Side-chain preferences of a minibinder against an Aneurinibacillus DUF1934 protein

The target is a DUF1934 domain-containing protein from Aneurinibacillus, of which the sequence studied may be a single domain. Its binding site is built mostly from beta strands and mixes hydrophobic and polar side chains. The binder has 64 residues and meets this surface with two helices and the loop preceding the first. All structures and outcomes described here are computed, and none is measured.

Target sequence: MIQLGKPPVQEVSIELISESSLGTSPSDIHKAAYSGQLYFMNGTWYIKYIEQEEEGQTNATVKVKEDEIVVIRNGLVSMRQSYRPGIKTSGSYVSLAGEMSMDTDTRDIRLHYDEEGYLTAAVWVYDLHLNEQNIGRYTVQCRLTRLSCNTY

Starting binder: MRRRRRRRKKRSFFGRFAFNVLRFLGRRMKDRGYSEEEIRDFLEKFGKRLGLDEDDVEEVLDEI

This is the structural model for those sequences.
Amino acid sequence: MIQLGKPPVQEVSIELISESSLGTSPSDIHKAAYSGQLYFMNGTWYIKYIEQEEEGQTNATVKVKEDEIVVIRNGLVSMRQSYRPGIKTSGSYVSLAGEMSMDTDTRDIRLHYDEEGYLTAAVWVYDLHLNEQNIGRYTVQCRLTRLSCNTY
Amino acid sequence: MRRRRRRRKKRSFFGRFAFNVLRFLGRRMKDRGYSEEEIRDFLEKFGKRLGLDEDDVEEVLDEI
């Protein structure tokens, strides 16, 4: 029914939260915040932001759809990791010193939307594997708040 | 205005993934009886593949 194209690129505040159940005492919880963009294209939400560092920047893209999340980072280190519930997927991590791969066994993906249909949160849970060994279970939340536009 | 080196080493959100791998490997080596120097040498070589540096390795050694 919606015959117009998806809304244009939205400026968003991005809050990322990770919780590990294999931490040392209570779970390891890490948080980061970024400003970036959110848009929808061909059934996929794109969350794009820049990780600014002294020696360069990394372009990060989180692609979100109902049954898959993909994290892509391109900078001095490049990574791509896919998360699909019920499927163990392989990811890569590439630097000047070489590359390696790790697998994720994704247990769940949940998406949340506001009343206008914009993505407001993606939450996924996975086990991380290296050489067939489970090295941790992680819950990641990506929370998005559309930024107020300056009206002046 | 090079005061941001520590923040680069604090790892971006998804870059922390690499640190967690290094920590797991270091802990496993310690459990298998490797010396701290053997662990450091391995983690330094391995961590470079993940874009991690010697400060990251020392942080791992402090945690395990």

Initially, the binder's first helix lays Phe13, Phe14 and Phe17 against the strands, while its second helix reaches target Tyr93, Ser95 and Met100. Each design is compared with the parent sequence, meaning the best binder so far.

In simulations of the complex, the G15A variant is predicted to bind about as favorably as the parent sequence. Binder Gly15, in the first helix, only grazes target Arg73 and Tyr93, and alanine grazes Arg73 alone. The added methyl group finds little to rest on, and the edit is not kept.

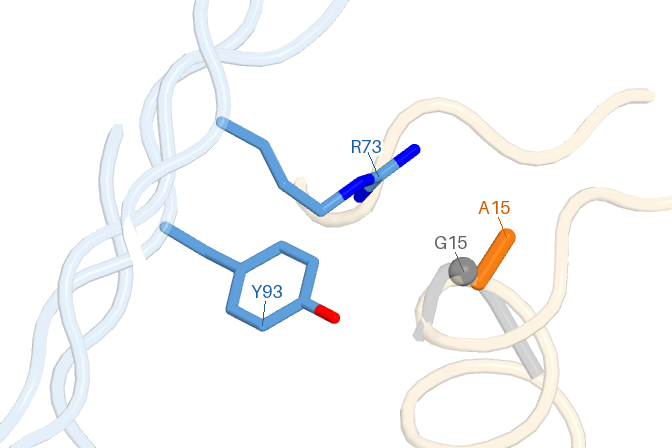
G15A beside target Arg73 and Tyr93, with the old side chain in gray, the new one in orange and target residues in blue. Here and below, any dashes link polar atoms that lie close in one sampled model; the text goes by what most predictions agree on, which may be fewer bonds.

Predicted engagement of the target by the R8D/V21F variant wanes. Binder Arg8 is a loop residue with no stable contact, whereas Val21, in the first helix, rests against target Met102 and Ile135. The variant yields no reliable pose, so its contacts cannot be read. A phenyl ring may be too large for the valine's place, but the charge reversal cannot be excluded as a cause. Both edits are dropped.

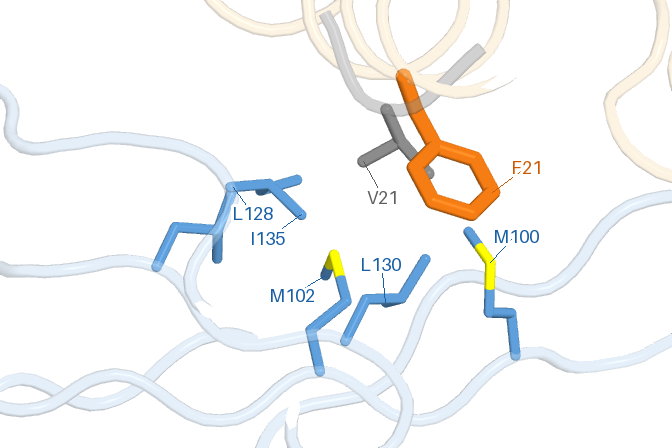
V21F with target Met100, Met102, Leu128, Leu130 and Ile135.

The R2W/R4N pair is expected to leave the complex essentially unchanged. Both positions lie in the binder's arginine-rich N-terminal loop. Position 2 holds no lasting contact as either residue, and asparagine at position 4 gives up only a glancing approach to target Glu54. The parent sequence stands.

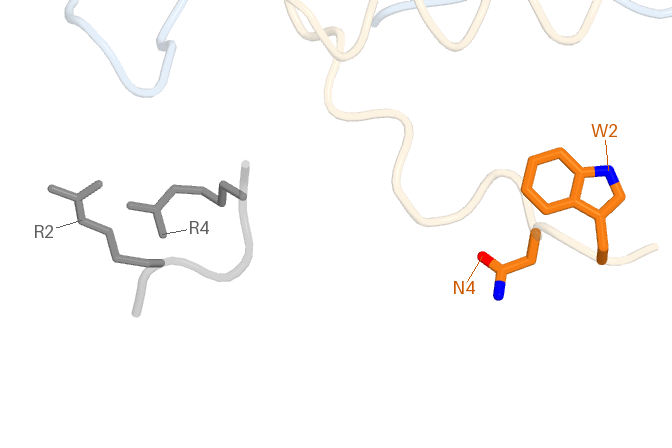
R2W/R4N, with the old binder laid onto the new pose and no target residue near enough to draw.

When modelled with the target, the R2E variant binds about as well as the parent sequence. Glutamate, like the arginine it replaces, has no steady partner, which probably explains why reversing this charge matters so little. It is not adopted.

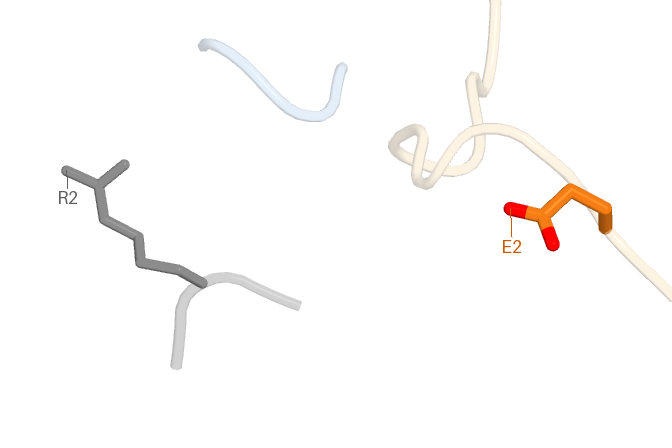
R2E, with the old binder overlaid on the new pose and no target residue within drawing range.

Computed engagement by the R27L variant persists at about the same level. Binder Arg27, in the first helix, brushes target Thr24, and leucine makes no regular contact. The position appears peripheral, and arginine stays.

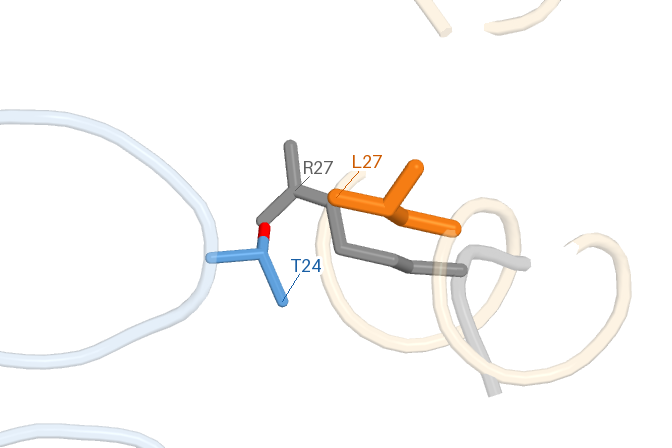
R27L near target Thr24.

R5Q/R28I is predicted to make little difference to the complex. Binder loop position 5 stays clear of the target before and after. In the first helix, Arg28 hydrogen-bonds to target Gln133, which the nonpolar isoleucine only skims. That bond seems dispensable in this setting, and neither edit is carried forward.

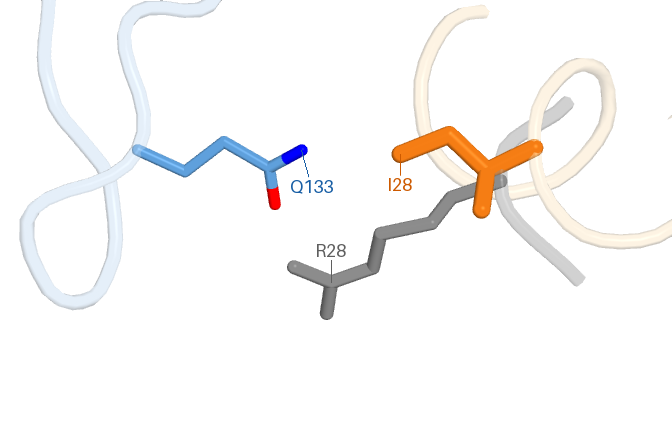
R28I next to target Gln133.

In simulations, the F24N variant is predicted to bind more favorably than the parent sequence. Binder Phe24, in the first helix, lies against target Ile135. Asparagine instead hydrogen-bonds to the backbone of Ile135 and to Tyr138, suggesting that this spot suits a compact amide able to satisfy polar groups. The pose also shifts: binder Asn20 gains a bond to target Ser20 and binder Arg28 engages target Asn134, while binder Ser12, Phe14 and Phe17 lose contacts with target Arg73, Leu16 and Tyr93, respectively. The benefit may therefore come partly from reseating the helix. This design becomes the parent sequence.

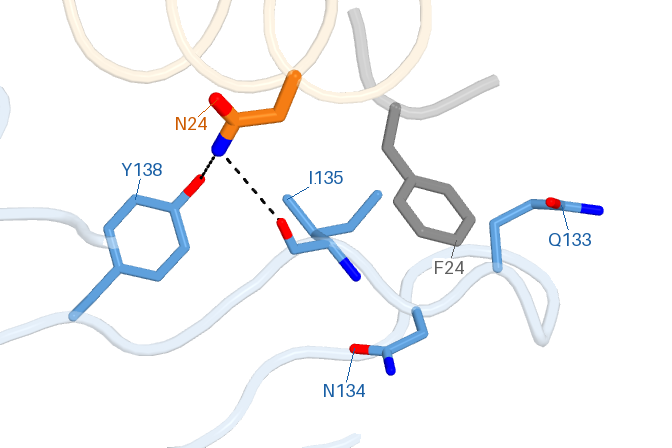
F24N with target Gln133, Asn134, Ile135 and Tyr138.

Modelled engagement by the N20F variant falls sharply. Binder Asn20, one helical turn from Asn24, hydrogen-bonds to target Ser20, Asp28 and Tyr138. Phenylalanine leans on His30 and Tyr138 but can make none of those bonds. A large nonpolar ring among polar partners is the likely liability, and new bonds from binder Ser12 do not compensate. Asparagine is retained.

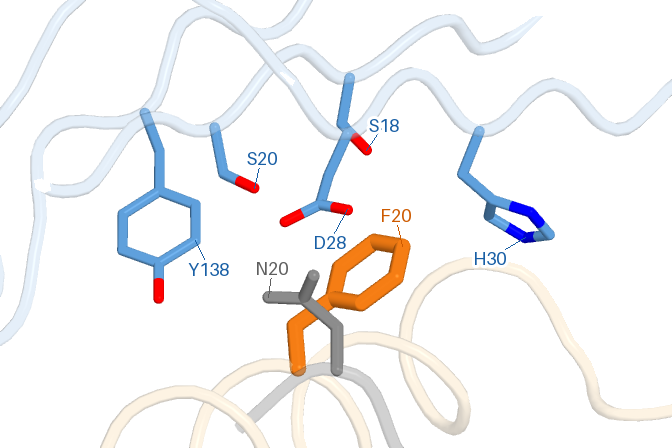
N20F among target Ser18, Ser20, Asp28, His30 and Tyr138.

S12G is expected to weaken the complex. Binder Ser12, in the loop just before the first helix, nestles against target Glu51 and Glu53 and hydrogen-bonds to both. Glycine manages only a backbone bond to Glu53. Losing a hydroxyl donor beside these carboxylates plausibly accounts for the decline, perhaps along with greater loop flexibility. The edit is discarded.

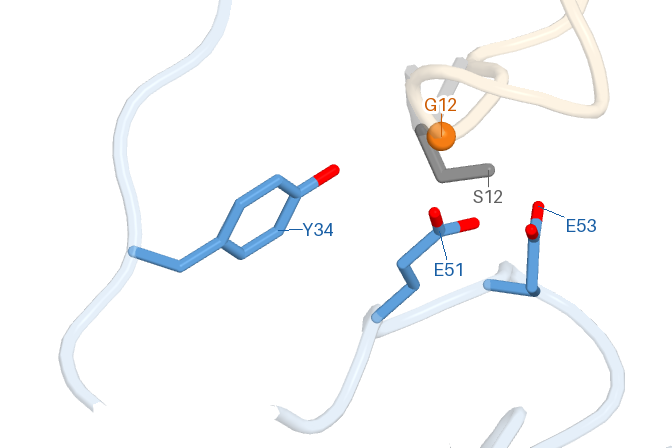
S12G with target Tyr34, Glu51 and Glu53.

The modelled R49M variant binds about as favorably as the parent sequence. Binder Arg49, in the second helix, touches target Met100 and bonds to the backbone of Glu99. Methionine trades that bond for packing along Ala97 to Met100, while preserving the bond from its own backbone to Ser95. Elsewhere, binder Asn20 loses its bonds to target Ser20 and Tyr138. Gains and losses may cancel, and the parent sequence is unchanged.

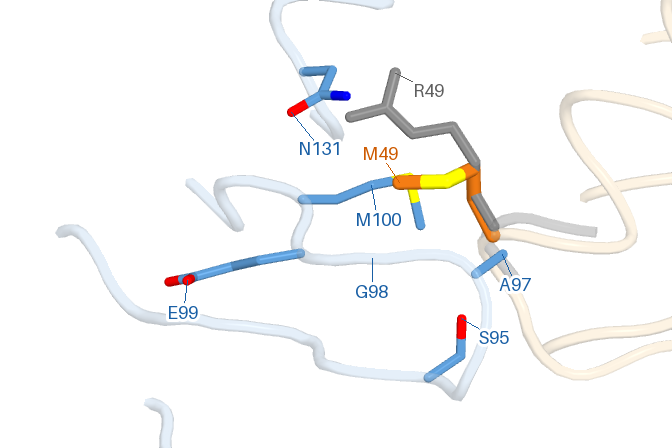
R49M with target Ser95, Ala97, Gly98, Glu99, Met100 and Asn131.

Predicted engagement by the S12T/R16Y variant intensifies. Threonine preserves the binder loop's hydroxyl and its contacts with target Glu51 and Glu53. In the first helix, tyrosine replaces the salt bridge from binder Arg16 to target Asp28 with a hydrogen bond and still lies against His30. A more rigid loop or a better aromatic fit could help, but the partners are the same and neither edit is tested alone. Both enter the parent sequence.

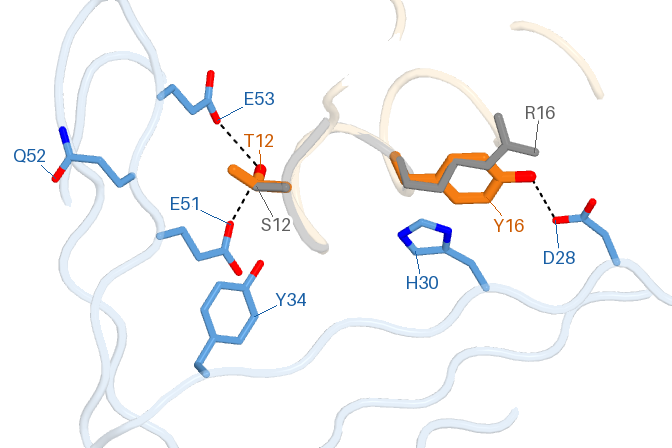
S12T/R16Y with target Asp28, His30, Tyr34, Glu51, Gln52 and Glu53.

N24L/G51Q is expected to weaken the complex greatly. Leucine at binder position 24 contacts target Leu22 and Ile135 but forfeits the hydrogen bond to Tyr138. Binder Gly51, in the loop after the second helix, hardly reaches target Val77 and Ser95; glutamine presses on Ser95 and bonds to the backbone of Leu96. Binder Leu25 also loses hold of target Gln133 and Ile135. The result agrees with a polar preference at position 24, although replacing a loop glycine could also be costly. Neither edit is kept.

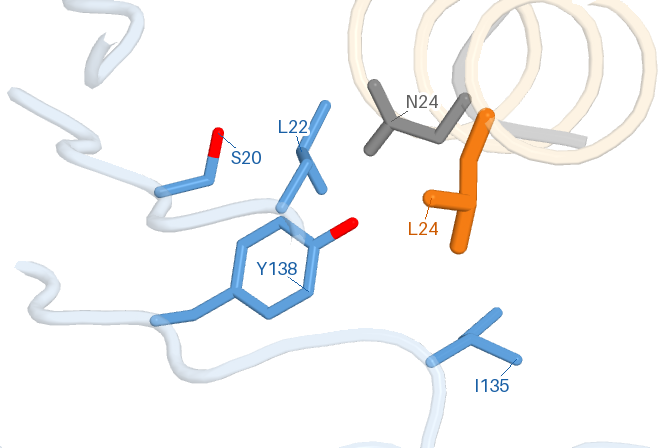
N24L with target Ser20, Leu22, Ile135 and Tyr138.

In simulations, the F14M/N20W variant is predicted to bind far less favorably than the parent sequence. Methionine at binder position 14, in the first helix, keeps target Arg73 and Met79 and adds Tyr93, but loses Glu51. Tryptophan at position 20 spreads across target Ser18 to Ser20 and Asp28 to His30, making none of the asparagine's hydrogen bonds. Binder Thr12 loses its bonds to both glutamates. The echo of N20F suggests that the bulky ring is harmful, though F14M may contribute. Both are set aside.

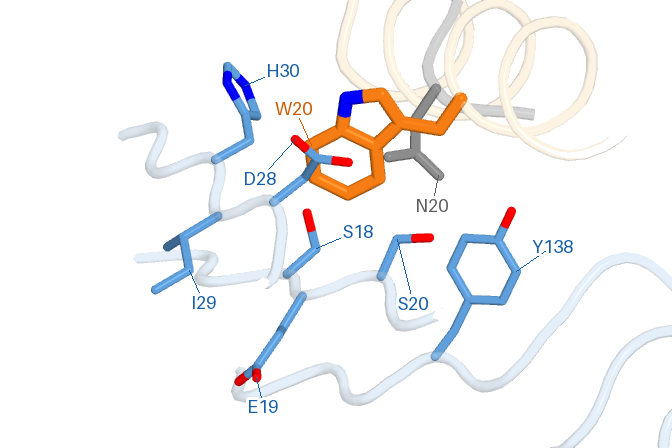
N20W with target Ser18, Glu19, Ser20, Asp28, Ile29, His30 and Tyr138.

Computed engagement by the R49W variant strengthens. Like arginine, the binder's tryptophan contacts target Met100 and bonds through its backbone to Ser95, but it also covers Ala97 and Gly98 and hydrogen-bonds to the Ala97 backbone. Binder Leu25 and Leu50 gain packing on target Leu130 and Met102, respectively, while each gives up another contact. Since methionine covers the same loop without a net gain, the broad indole and its hydrogen-bond donor may be what matters. The edit joins the parent sequence.

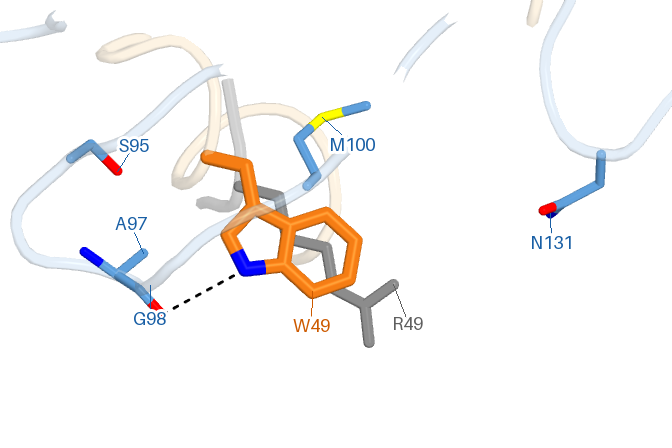
R49W with target Ser95, Ala97, Gly98, Met100 and Asn131.

V21Y is predicted to weaken the complex severely. Binder Val21 now sits lightly among target Met102, Leu128, Ile135 and Tyr138. Tyrosine packs more extensively and hydrogen-bonds to target Tyr126, but its neighbors rearrange: binder Phe14 leaves target Val77 and Tyr93, and binder Phe17 leaves Met102, each finding other partners. An oversized ring probably disturbs the seating of the helix, a reading that also fits R8D/V21F. Valine remains.

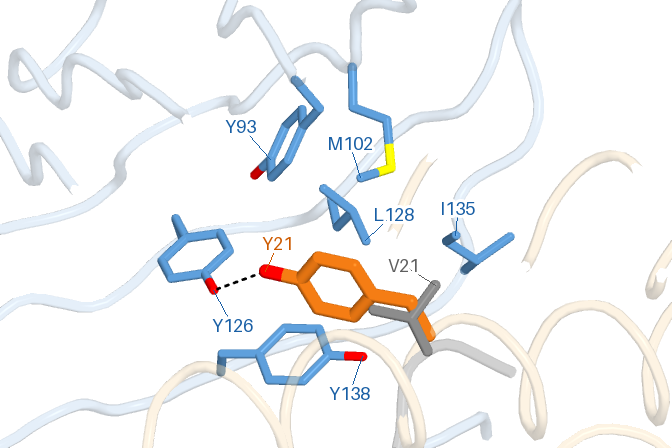
V21Y among target Tyr93, Met102, Tyr126, Leu128, Ile135 and Tyr138.

Modelled in the complex, the N20T variant binds about as favorably as the parent sequence. The binder's threonine loses the bond to target Ser20 but still touches and hydrogen-bonds to Tyr138. Set against the aromatic replacements, this suggests that small size and polarity matter more than any exact bonding pattern. The edit is not taken up.

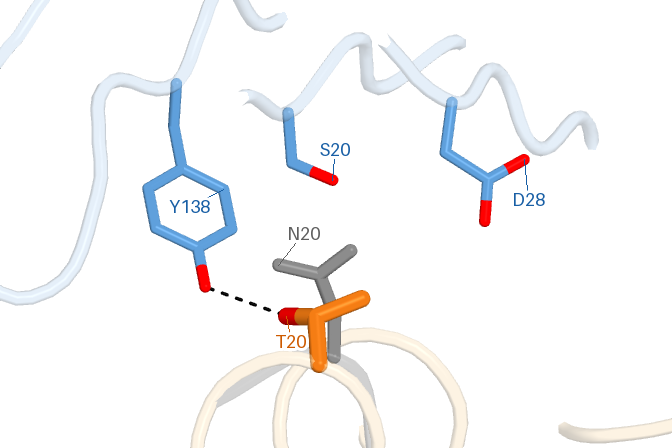
N20T with target Ser20, Asp28 and Tyr138.

Predicted engagement by the R28I/F46I variant increases. Binder Arg28 by now simply rests on target Gln133, whereas isoleucine also reaches the hydrophobic Leu22 and Ile135. In the second helix, replacing Phe46 with isoleucine reduces packing on target Met100 and Leu130 to a light touch. R28I brought no gain alongside R5Q, so its better fit may depend on the intervening edits, or the smaller residue at position 46 may be responsible. Credit cannot be divided, and both pass into the parent sequence.

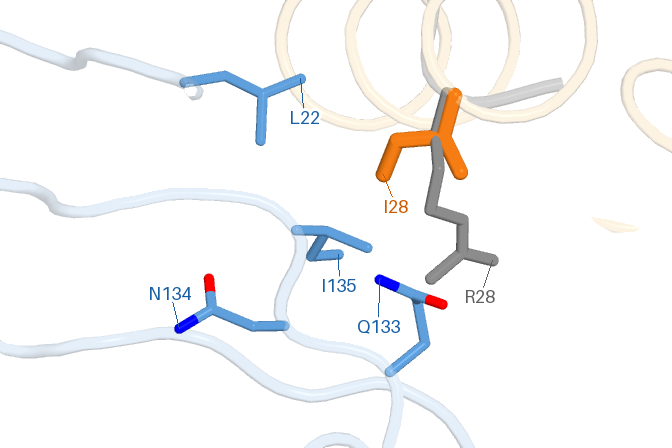
R28I with target Leu22, Gln133, Asn134 and Ile135.

R5N is expected to leave the complex much as it is. Neither arginine nor asparagine at this binder loop position settles against the target, and the edit is not retained.

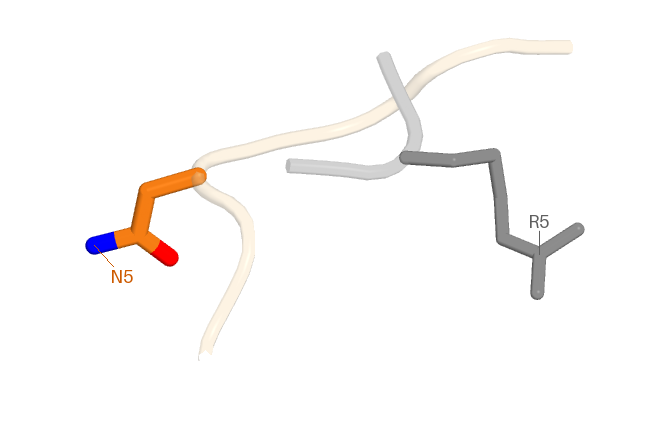
R5N, with the old binder laid onto the new pose and no target residue close enough to draw.

The best design overall carries S12T/R16Y/F24N/R28I/F46I/R49W. Its interface is confidently modelled, and it is predicted to bind far more favorably than the starting binder.

Final binder: MRRRRRRRKKRTFFGYFAFNVLRNLGRIMKDRGYSEEEIRDFLEKIGKWLGLDEDDVEEVLDEI

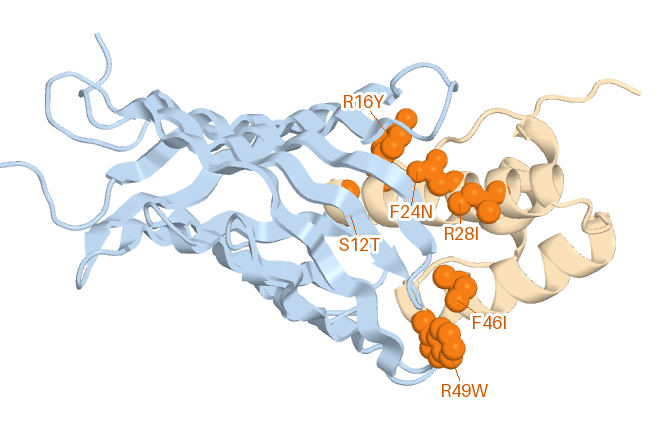
The whole final complex, with the target in pale blue, the binder in pale orange and side chains that differ from the start as orange spheres.

The predictions favor a binder that combines a hydrophobic core with small polar residues along its edge. Binder Phe13 covers the target strands around Leu16, Tyr34 and Val140, Phe14 meets Arg73, Val77 and Tyr93, and Phe17 meets Met102, Leu128 and Tyr138, although none is varied alone. Binder Leu25 and Ile28 extend the packing around target Ile135. On the second helix, tryptophan is favored at position 49, against the target's Ala97 and Gly98 loop, with binder Leu50 on target Tyr93, Met100 and Met102.

Facing target Tyr138, the models prefer asparagine at binder position 24 and asparagine or threonine at position 20. Position 12 suits serine or threonine beside target Glu51 and Glu53, with threonine favored in combination with binder Tyr16 against target His30. Position 21 is best kept small and hydrophobic. The predictions argue against aromatic rings at positions 20 and 21, glycine at position 12 and the N24L/G51Q combination, and they show little return from the edits tried at positions 2, 4, 5, 15 and 27.